A binder for this site on a NUDIX hydrolase from a Flavobacteriales bacterium has to satisfy several kinds of chemistry at once. The target's strands present aromatic and aliphatic side chains, an adjoining loop exposes polar backbone groups, and a helix carries charges of both signs.

The target sequence is: MSQKYKVYINNQLKVVGENWKFFKSKYLLVKAAGGIVYNANNELLMIYRNNKWDLPKGKIEKGETPKQCALREVEEETGVKKLKILDNVCEKTYHTYKENGKDILKKTYWYRMYTDWNGHLTPQSNEGINIACWVNKSNQKEKIANSFNNIKDLFVNETV

The starting design, an 84-residue minibinder, is: DPLFDAYQLLRGYFTPEEDNRAQSLIADLMAVEQKAREENGESGEFNPAQRAKAERLTKGITAILTVVALAVASGTRKRRPSSR

Predicted complex (target, then binder):
């Protein structure tokens, strides 16, 4: 199977094919998981962090499945409750960054989720998350446009 | 940021709907400020459209804060319990 991987380096797309193993060997792999969360009003759960709109996500802990991590991190970062994963199939994104002198390749597993909970969102300020809110349908396109390109890829088939 | 600080001081008195609206408006204001820094040089000075949007967002945030502050001062609203 000829696999191609979309990787965002400094928010710019690089497509990696047959040299994927060599490409990965240059990085420390970090696995994360997060959520694409809608409420009963079809509003999208978003956070504002590092001067960008983003989706809640975090690093997978030892002994934790990507699905378990996604649920935990979405709740921790936003205070949302009663999450249900809609589909066992997830989307995956790759991006790079530097941390403590190390080049990191982050693989993020994205699960689509639903909640009918309507309480107060509580952004996790000790993680640098300034704002957590539900974004209504009419504002979603604008907020997604003001996010990192790997986030935009999660919505590419929703442009209509 | 004085508006964000005021929001944090009063947020314990908000309804979930007020809280969501306030957070959304604050984030939109932060985004306008960031776009101005990116587009208009090191000063980050607003162009006329950005200034109009920032003023509208600030007015919306202040309106929510004023309603909540008056309700607290009159004794008609109680701080919600901590979720922790």
């Amino acid at each position: 199977m000829s696999q191609k991987y979309k990787v965002y380096i400094n928010n710019q797309l690089k497509v990696v094919g047959e040299n994927w193993k060599f490409f990965k060997s240059k990085y420390l792999l970090v696995k994360a998981a997060g959520g694409i969360v809608y409420n009963a009003n079809n509003e999208l759960l978003m956070i504002y962090r590092n001067n960008k709109w983003d989706l809640p996500k975090g690093k997978i802990e030892k002994g934790e499945t990507p699905k378990q991590c996604a649920l935990r991190e979405v709740e921790e970062e936003t205070g949302v409750k009663k999450l249900k994963i809609l589909d066992n199939v997830c989307e995956k994104t790759y991006h790079t960054y530097k941390e403590n002198g190390k080049d990191i390749l982050k693989k993020t597993y994205w699960y689509r989720m639903y909640t009918d909970w309507n309480g107060h969102l509580t952004p996790q300020s000790n993680e640098g998350i300034n704002i957590a809110c539900w974004v209504n349908k009419s504002n979603q396109k604008e907020k997604i446009a003001n996010s990192f390109n790997n986030i935009k890829d999660l919505f590419v088939n929703e442009t209509v | 940021d004085p508006l964000f600080d005021a929001y944090q001081l009063l947020r314990g008195y908000f309804t979930p709907e007020e809280d969501n609206r306030a957070q959304s408006l604050i984030a939109d204001l932060m985004a306008v400020e960031q776009k101005a820094r990116e587009e208009n040089g090191e000063s980050g000075e607003f162009n006329p459209a950005q200034r109009a949007k920032a003023e509208r967002l600030t007015k919306g945030i202040t309106a929510i804060l004023t309603v909540v502050a008056l309700a607290v001062a009159s004794g008609t609203r109680k701080r919600r319990p901590s979720s922790r």

The binder's second helix supplies most of the contacts, running from the target loop around H120 across target C133, I131, W53 and Y48. Each candidate makes one or two swaps in the template, meaning the best design so far, and is judged against it. All structures and changes in binding described here are computational predictions, not experimental observations.

## Candidate 1: Q23A

With Q23A, in the second helix, the modelled interface improves. Glutamine hydrogen-bonds to the backbone of target L121 and A132 and lies against P123 and I131, whereas alanine keeps only the I131 contact. The long polar side chain may cost more to accommodate than its hydrogen bonds repay. This candidate becomes the template.

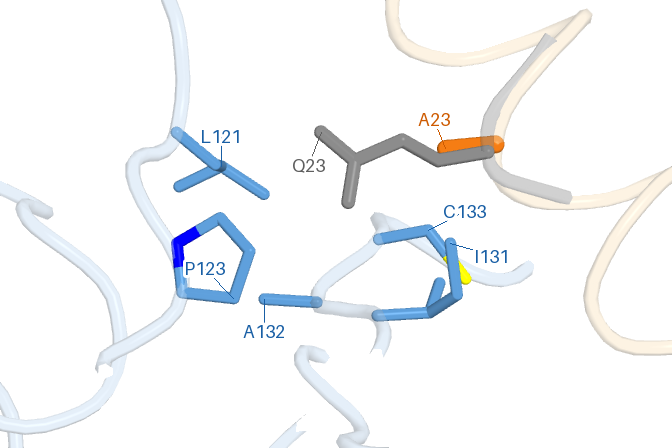
Q23A, with the old side chain in gray, the new one in orange, and target L121, P123, I131 and A132 in blue. Here and below, any dashes link polar atoms that lie close in one sampled model; only those that persist from model to model count as bonds in the text.

## Candidate 2: R11K and K53A

Pairing R11K in the first helix with K53A in the third leaves predicted affinity about the same. Lysine only grazes target L121, whose backbone the arginine hydrogen-bonds, and alanine gives up the salt bridge to target E142. Neither interaction seems essential, perhaps because water is a comparably good partner for these groups. The template is unchanged.

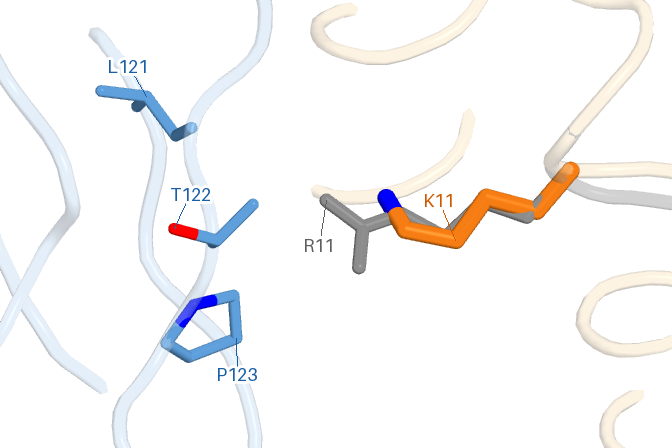
R11K beside target L121, T122 and P123.

## Candidate 3: P16S

P16S, at the start of the second helix, is expected to reduce affinity. Proline rests against target G119 and H120. Serine keeps the H120 contact but trades G119 for a hydrogen bond to the backbone of target N118. A nonpolar surface may suit this loop better than a small hydroxyl group that must shed water to bind. Proline stays.

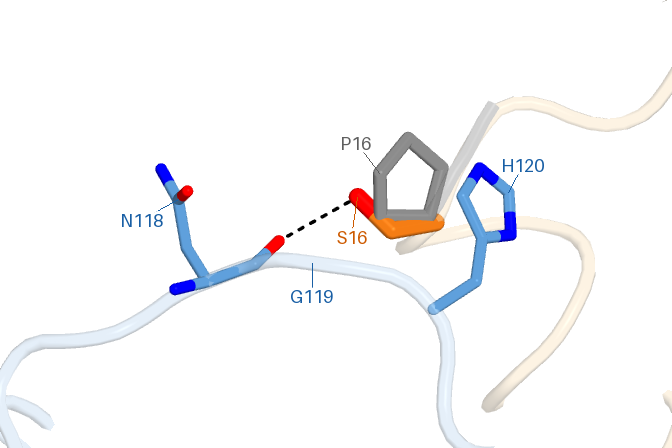
P16S next to target N118, G119 and H120.

## Candidate 4: D28S and K53R

When D28S in the second helix accompanies K53R, the modelled interface deteriorates sharply. In the template, binder D28 and K53 form salt bridges with target K143 and E142, respectively. The candidate cannot be placed reliably, so its contacts are unknown. Since K53 has already been replaced at little cost, suspicion falls on the lost carboxylate, although the pair does not isolate it. Neither swap is kept.

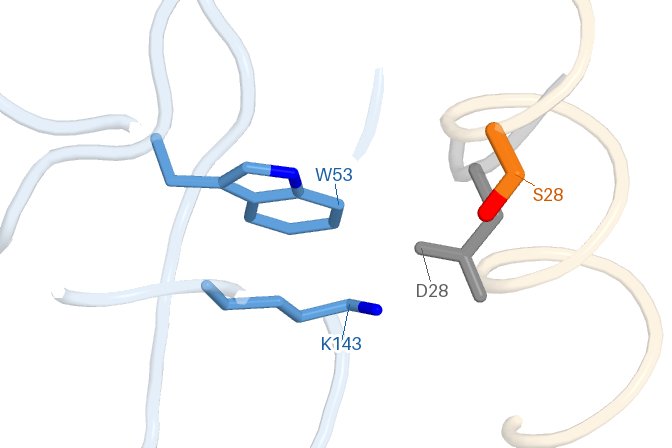
D28S with target W53 and K143.

## Candidate 5: P16T and D28P

Together, P16T and D28P are expected to reduce affinity greatly, and no dependable binding geometry emerges. Threonine replaces the ring that meets target G119 and H120. Proline at 28 removes the charge facing target K143 and, lacking a backbone amide hydrogen, may also distort the helix. Either swap could contribute, and both are discarded.

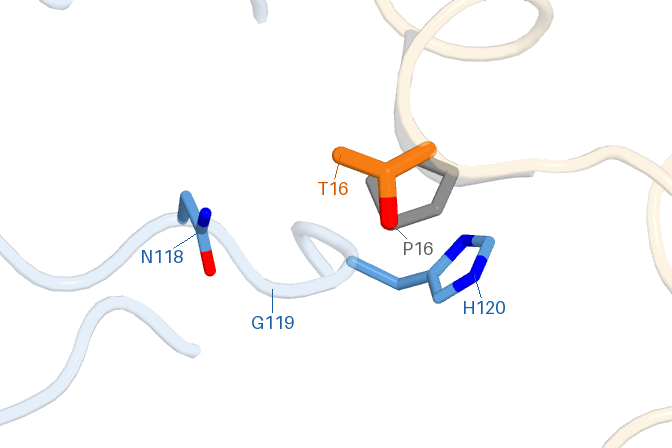
P16T laid onto the earlier design's pose, near target N118, G119 and H120.

## Candidate 6: T15E and A27L

T15E, in the loop before the second helix, is combined with A27L within that helix, and the modelled interface deteriorates severely. Binder T15 only brushes target H120, while A27 sits against target Y48, W53 and I131. Leucine may be too large for that space despite its hydrophobic surroundings. With an added charge as well and no trustworthy bound structure, the cause remains uncertain. The template stands.

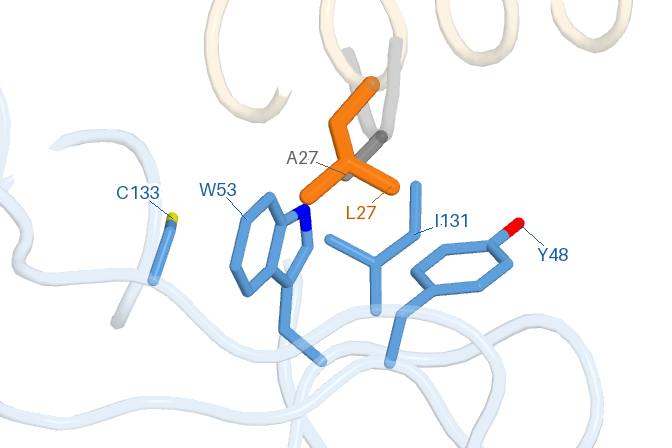
A27L among target Y48, W53, I131 and C133.

## Candidate 7: M30A

M30A, farther along the second helix, makes little difference to the modelled interface. Alanine still contacts target Y48, suggesting that methionine's length is unnecessary. Contacts shift elsewhere, with binder F4 reaching target I129 and binder Y7 meeting target I131 as A23 loses it. These shifts bring no net advantage, so methionine remains.

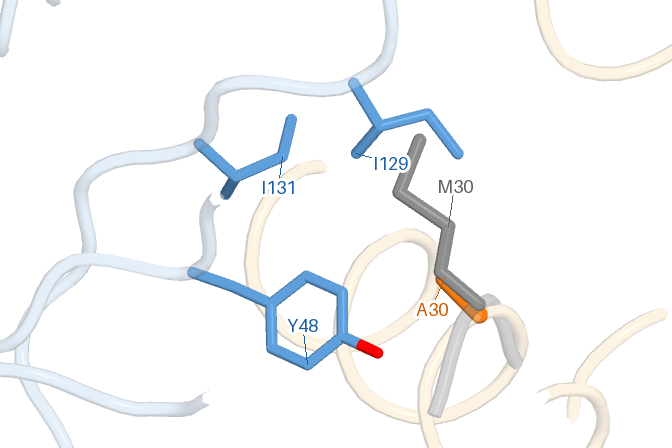
M30A alongside target Y48, I129 and I131.

## Candidate 8: A27G

A27G is expected to enhance affinity. Without alanine's methyl group, the position makes only glancing contact with target Y48, W53 and I131. Other binder residues engage, however: S24 hydrogen-bonds to target K143, I26 meets target I131, and F4 meets target N130. Glycine usually costs helix stability, but here it may let the helix settle more favorably against the target. A27G joins Q23A in the template.

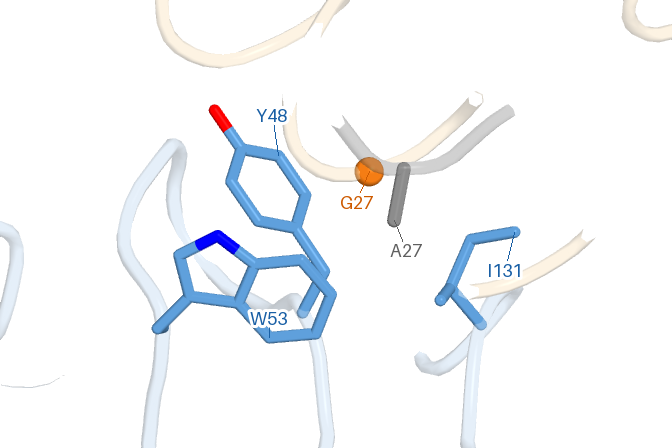
A27G facing target Y48, W53 and I131.

## Candidate 9: S24F and D28Y

With S24F and D28Y, the modelled interface deteriorates markedly. Phenylalanine spreads over target C133, V135, N139 and K143 but lacks serine's hydrogen bond to K143. Tyrosine hydrogen-bonds to target E142 and touches K143, forfeiting aspartate's hydrogen bond to target W53 and salt bridge with K143. The added aromatic surface apparently cannot replace these polar interactions, though each swap's share is unresolved. Both are dropped.

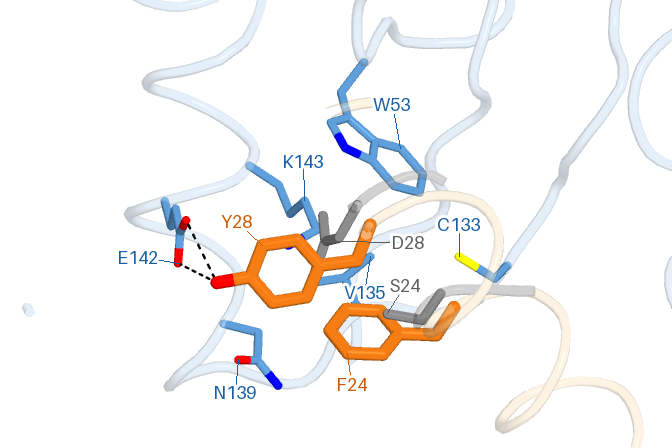
S24F and D28Y with target W53, C133, V135, N139, E142 and K143.

## Candidate 10: P16V and A31I

Combining P16V with A31I improves the modelled interface. Valine preserves proline's contacts with target G119 and H120. Farther along the same helix, alanine contacts only target Y48, whereas isoleucine also reaches K52, W53 and N146. Binder K35 gains a hydrogen bond to target N146, while the binder backbone at 30 and 31 loses its bonds to Y48. Broader packing by isoleucine is a plausible explanation, but valine may contribute too. Both swaps enter the template.

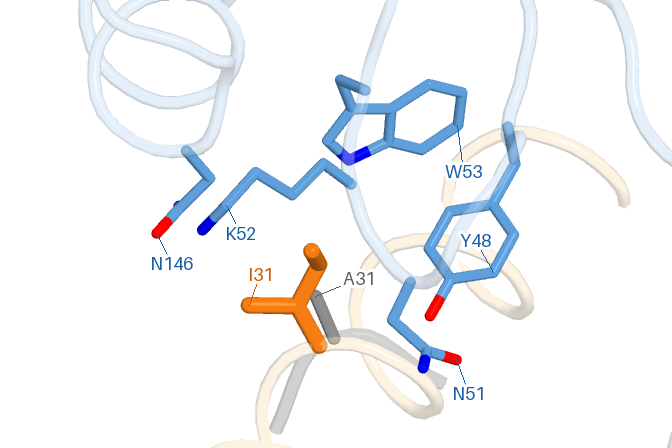
A31I amid target Y48, K52, W53 and N146.

## Candidate 11: S83R

After S83R, in the binder's C-terminal tail, predicted affinity is essentially unchanged. Neither serine nor arginine makes a lasting contact with the target, so the new charge seems to have no partner. The swap is not retained.

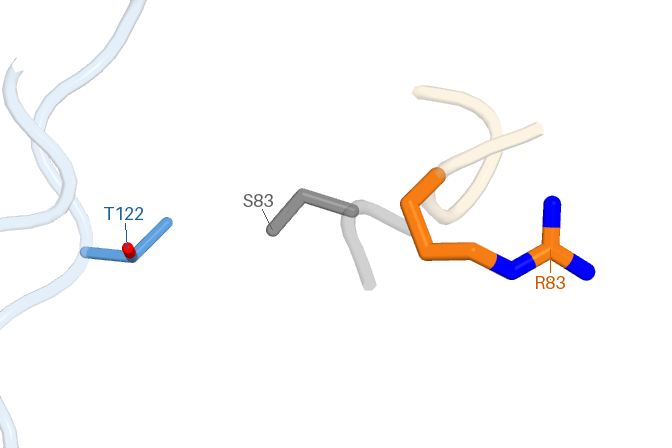
S83R shown with target T122.

## Candidate 12: M30R and S83E

M30R with S83E leaves the modelled interface much as it was. Arginine lies against target Y48 as methionine does, possibly using its aliphatic stem, and the tail glutamate only skims target T122. Both positions appear tolerant of quite different side chains. The template keeps M30 and S83.

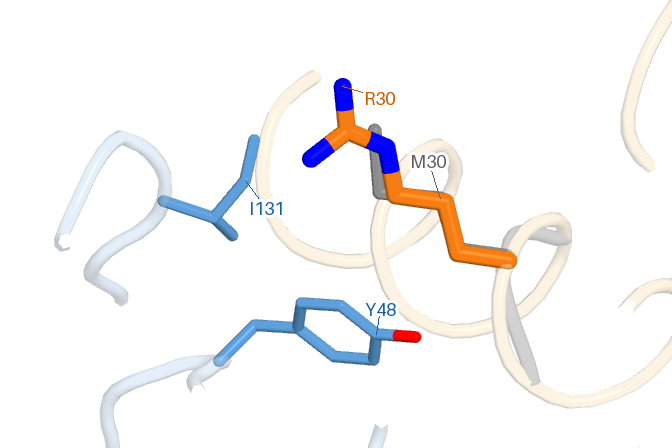
M30R near target Y48 and I131.

## Candidate 13: V16Y and G27N

V16Y and G27N together are expected to reduce affinity substantially. In the template, valine meets target G119 and H120, and glycine lies close to target Y48, W53 and I131. The candidate yields no reliable complex. Crowding at 27 would fit the results with glycine, alanine and leucine, but the bulky tyrosine could also be responsible. Neither is carried forward.

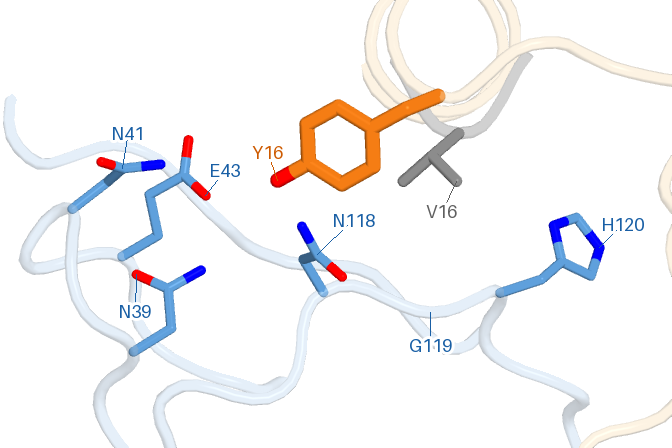
V16Y with target N118, G119 and H120, along with N39, N41 and E43.

## Candidate 14: R11L

R11L has no appreciable effect on predicted affinity. Arginine hydrogen-bonds to the backbone of target L121 and leans on P123, while leucine finds no consistent contact. As in candidate 2, an interaction that is visible in a structure seems to contribute little overall. Arginine stays in the template.

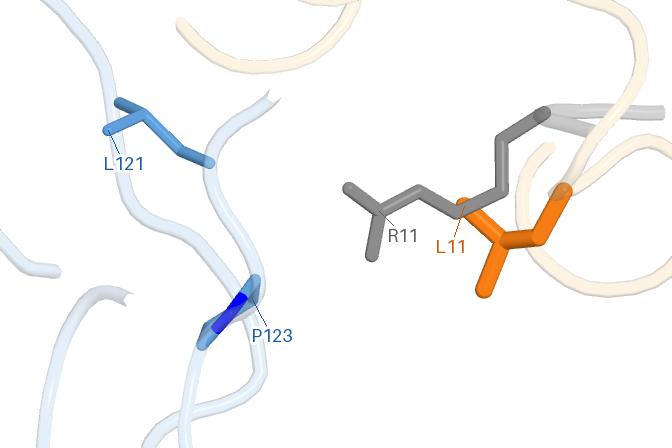
R11L opposite target L121 and P123.

## Candidate 15: D28Q

With D28Q alone, the modelled interface deteriorates drastically, and the binder has no well-defined placement. Aspartate pairs with target K143 and hydrogen-bonds to target W53. Glutamine can also form hydrogen bonds, but it is neutral and longer. This single swap suggests that polarity is insufficient and that aspartate's charge, short reach or both matter. D28 is retained.

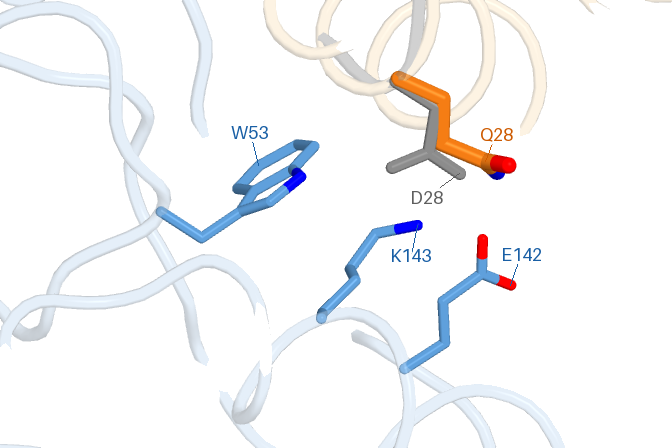
D28Q laid onto the earlier design's pose, with target W53, E142 and K143.

## Candidate 16: A23I

A23I is expected to reduce affinity by a wide margin. In the current template, alanine only lightly touches target W53, I131, A132 and C133. Isoleucine engages I131 and C133 more fully, but binder N20 loses its contact with target C133 and its hydrogen bond to the backbone of target W134. Despite new contacts elsewhere, the branched side chain probably displaces the helix, consistent with alanine also outperforming the larger glutamine. Alanine remains.

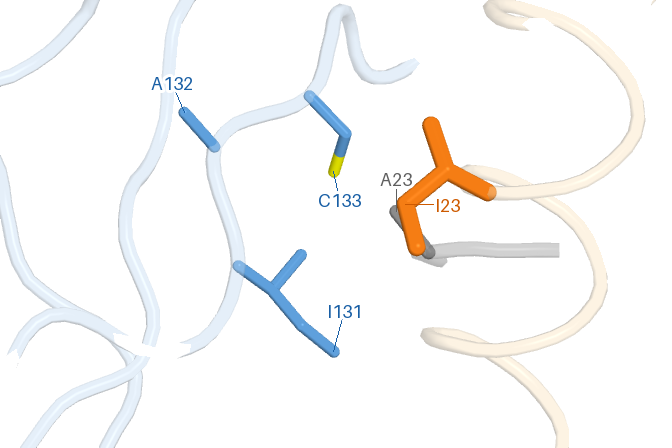
A23I against target I131, A132 and C133.

## Candidate 17: D28F

D28F makes the modelled interface deteriorate steeply. The ring contacts target N139, E142 and K143 but replaces neither the salt bridge to K143 nor the hydrogen bond to W53. Binder I31 also loses target Y48 and K52, and binder N20 loses its packing with target C133. Bulk may thus compound the loss of the carboxylate, which every replacement at 28 shares. The swap is set aside.

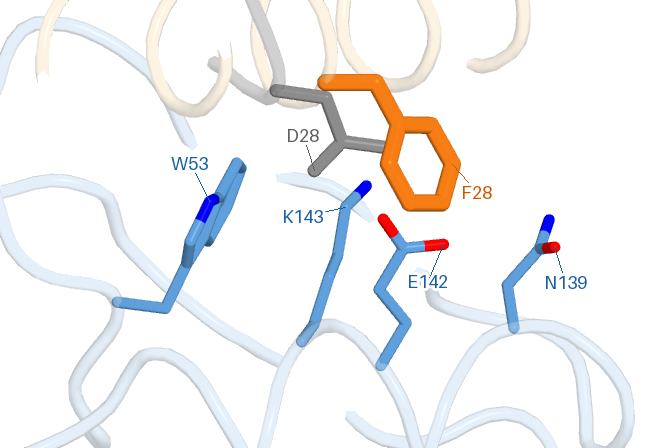
D28F beside target W53, N139, E142 and K143.

## Candidate 18: Q8L and S24Y

Q8L in the first helix, paired with S24Y, is expected to reduce affinity. Leucine loses glutamine's faint contact with target N130. Tyrosine covers target C133, V135, N139 and K143, exchanging serine's hydrogen bond to K143 for one to N139. Position 24 may prefer a small polar residue, although neither aromatic replacement is tested alone. The template does not change.

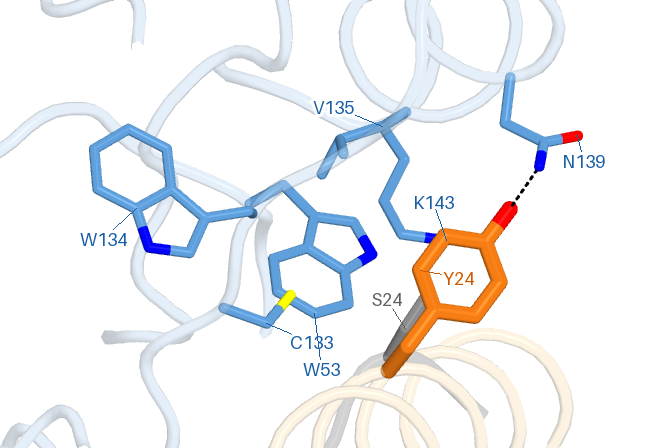
S24Y with target C133, V135, N139 and K143.

## What the target asks of a binder

The best design overall is candidate 10, which carries P16V, Q23A, A27G and A31I. Its modelled interface is far better than that of the start and is predicted with confidence.

Its sequence is: DPLFDAYQLLRGYFTVEEDNRAASLIGDLMIVEQKAREENGESGEFNPAQRAKAERLTKGITAILTVVALAVASGTRKRRPSSR

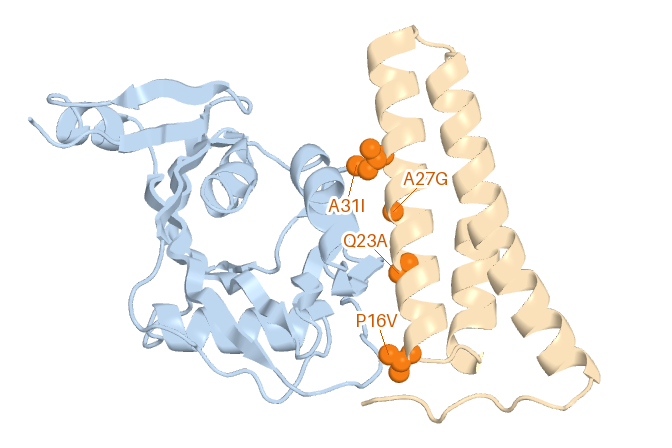
The final complex, with the target in pale blue, the binder in pale orange, and side chains that differ from the start as orange spheres.

The predictions favor a closely fitting second helix, with alanine at 23 and glycine at 27 where it crosses target I131. They strongly favor aspartate at 28, which engages target K143 and W53. Nearby, binder S24 hydrogen-bonds to K143 and binder N20 to the backbone of target W134, although N20 itself is never varied. On either side, branched nonpolar residues are favored as a pair: valine at 16 against target G119 and H120, and isoleucine at 31 against target Y48, K52, W53 and N146. Binder positions 11, 30, 53 and 83 appear more permissive.

The predictions argue against replacing D28, enlarging residue 23 or placing serine at 16. On the less direct evidence of paired swaps, they also discourage larger side chains at 27 and aromatic rings at 24. Throughout the middle of this helix, they favor small side chains and well-placed polar groups over added contact area.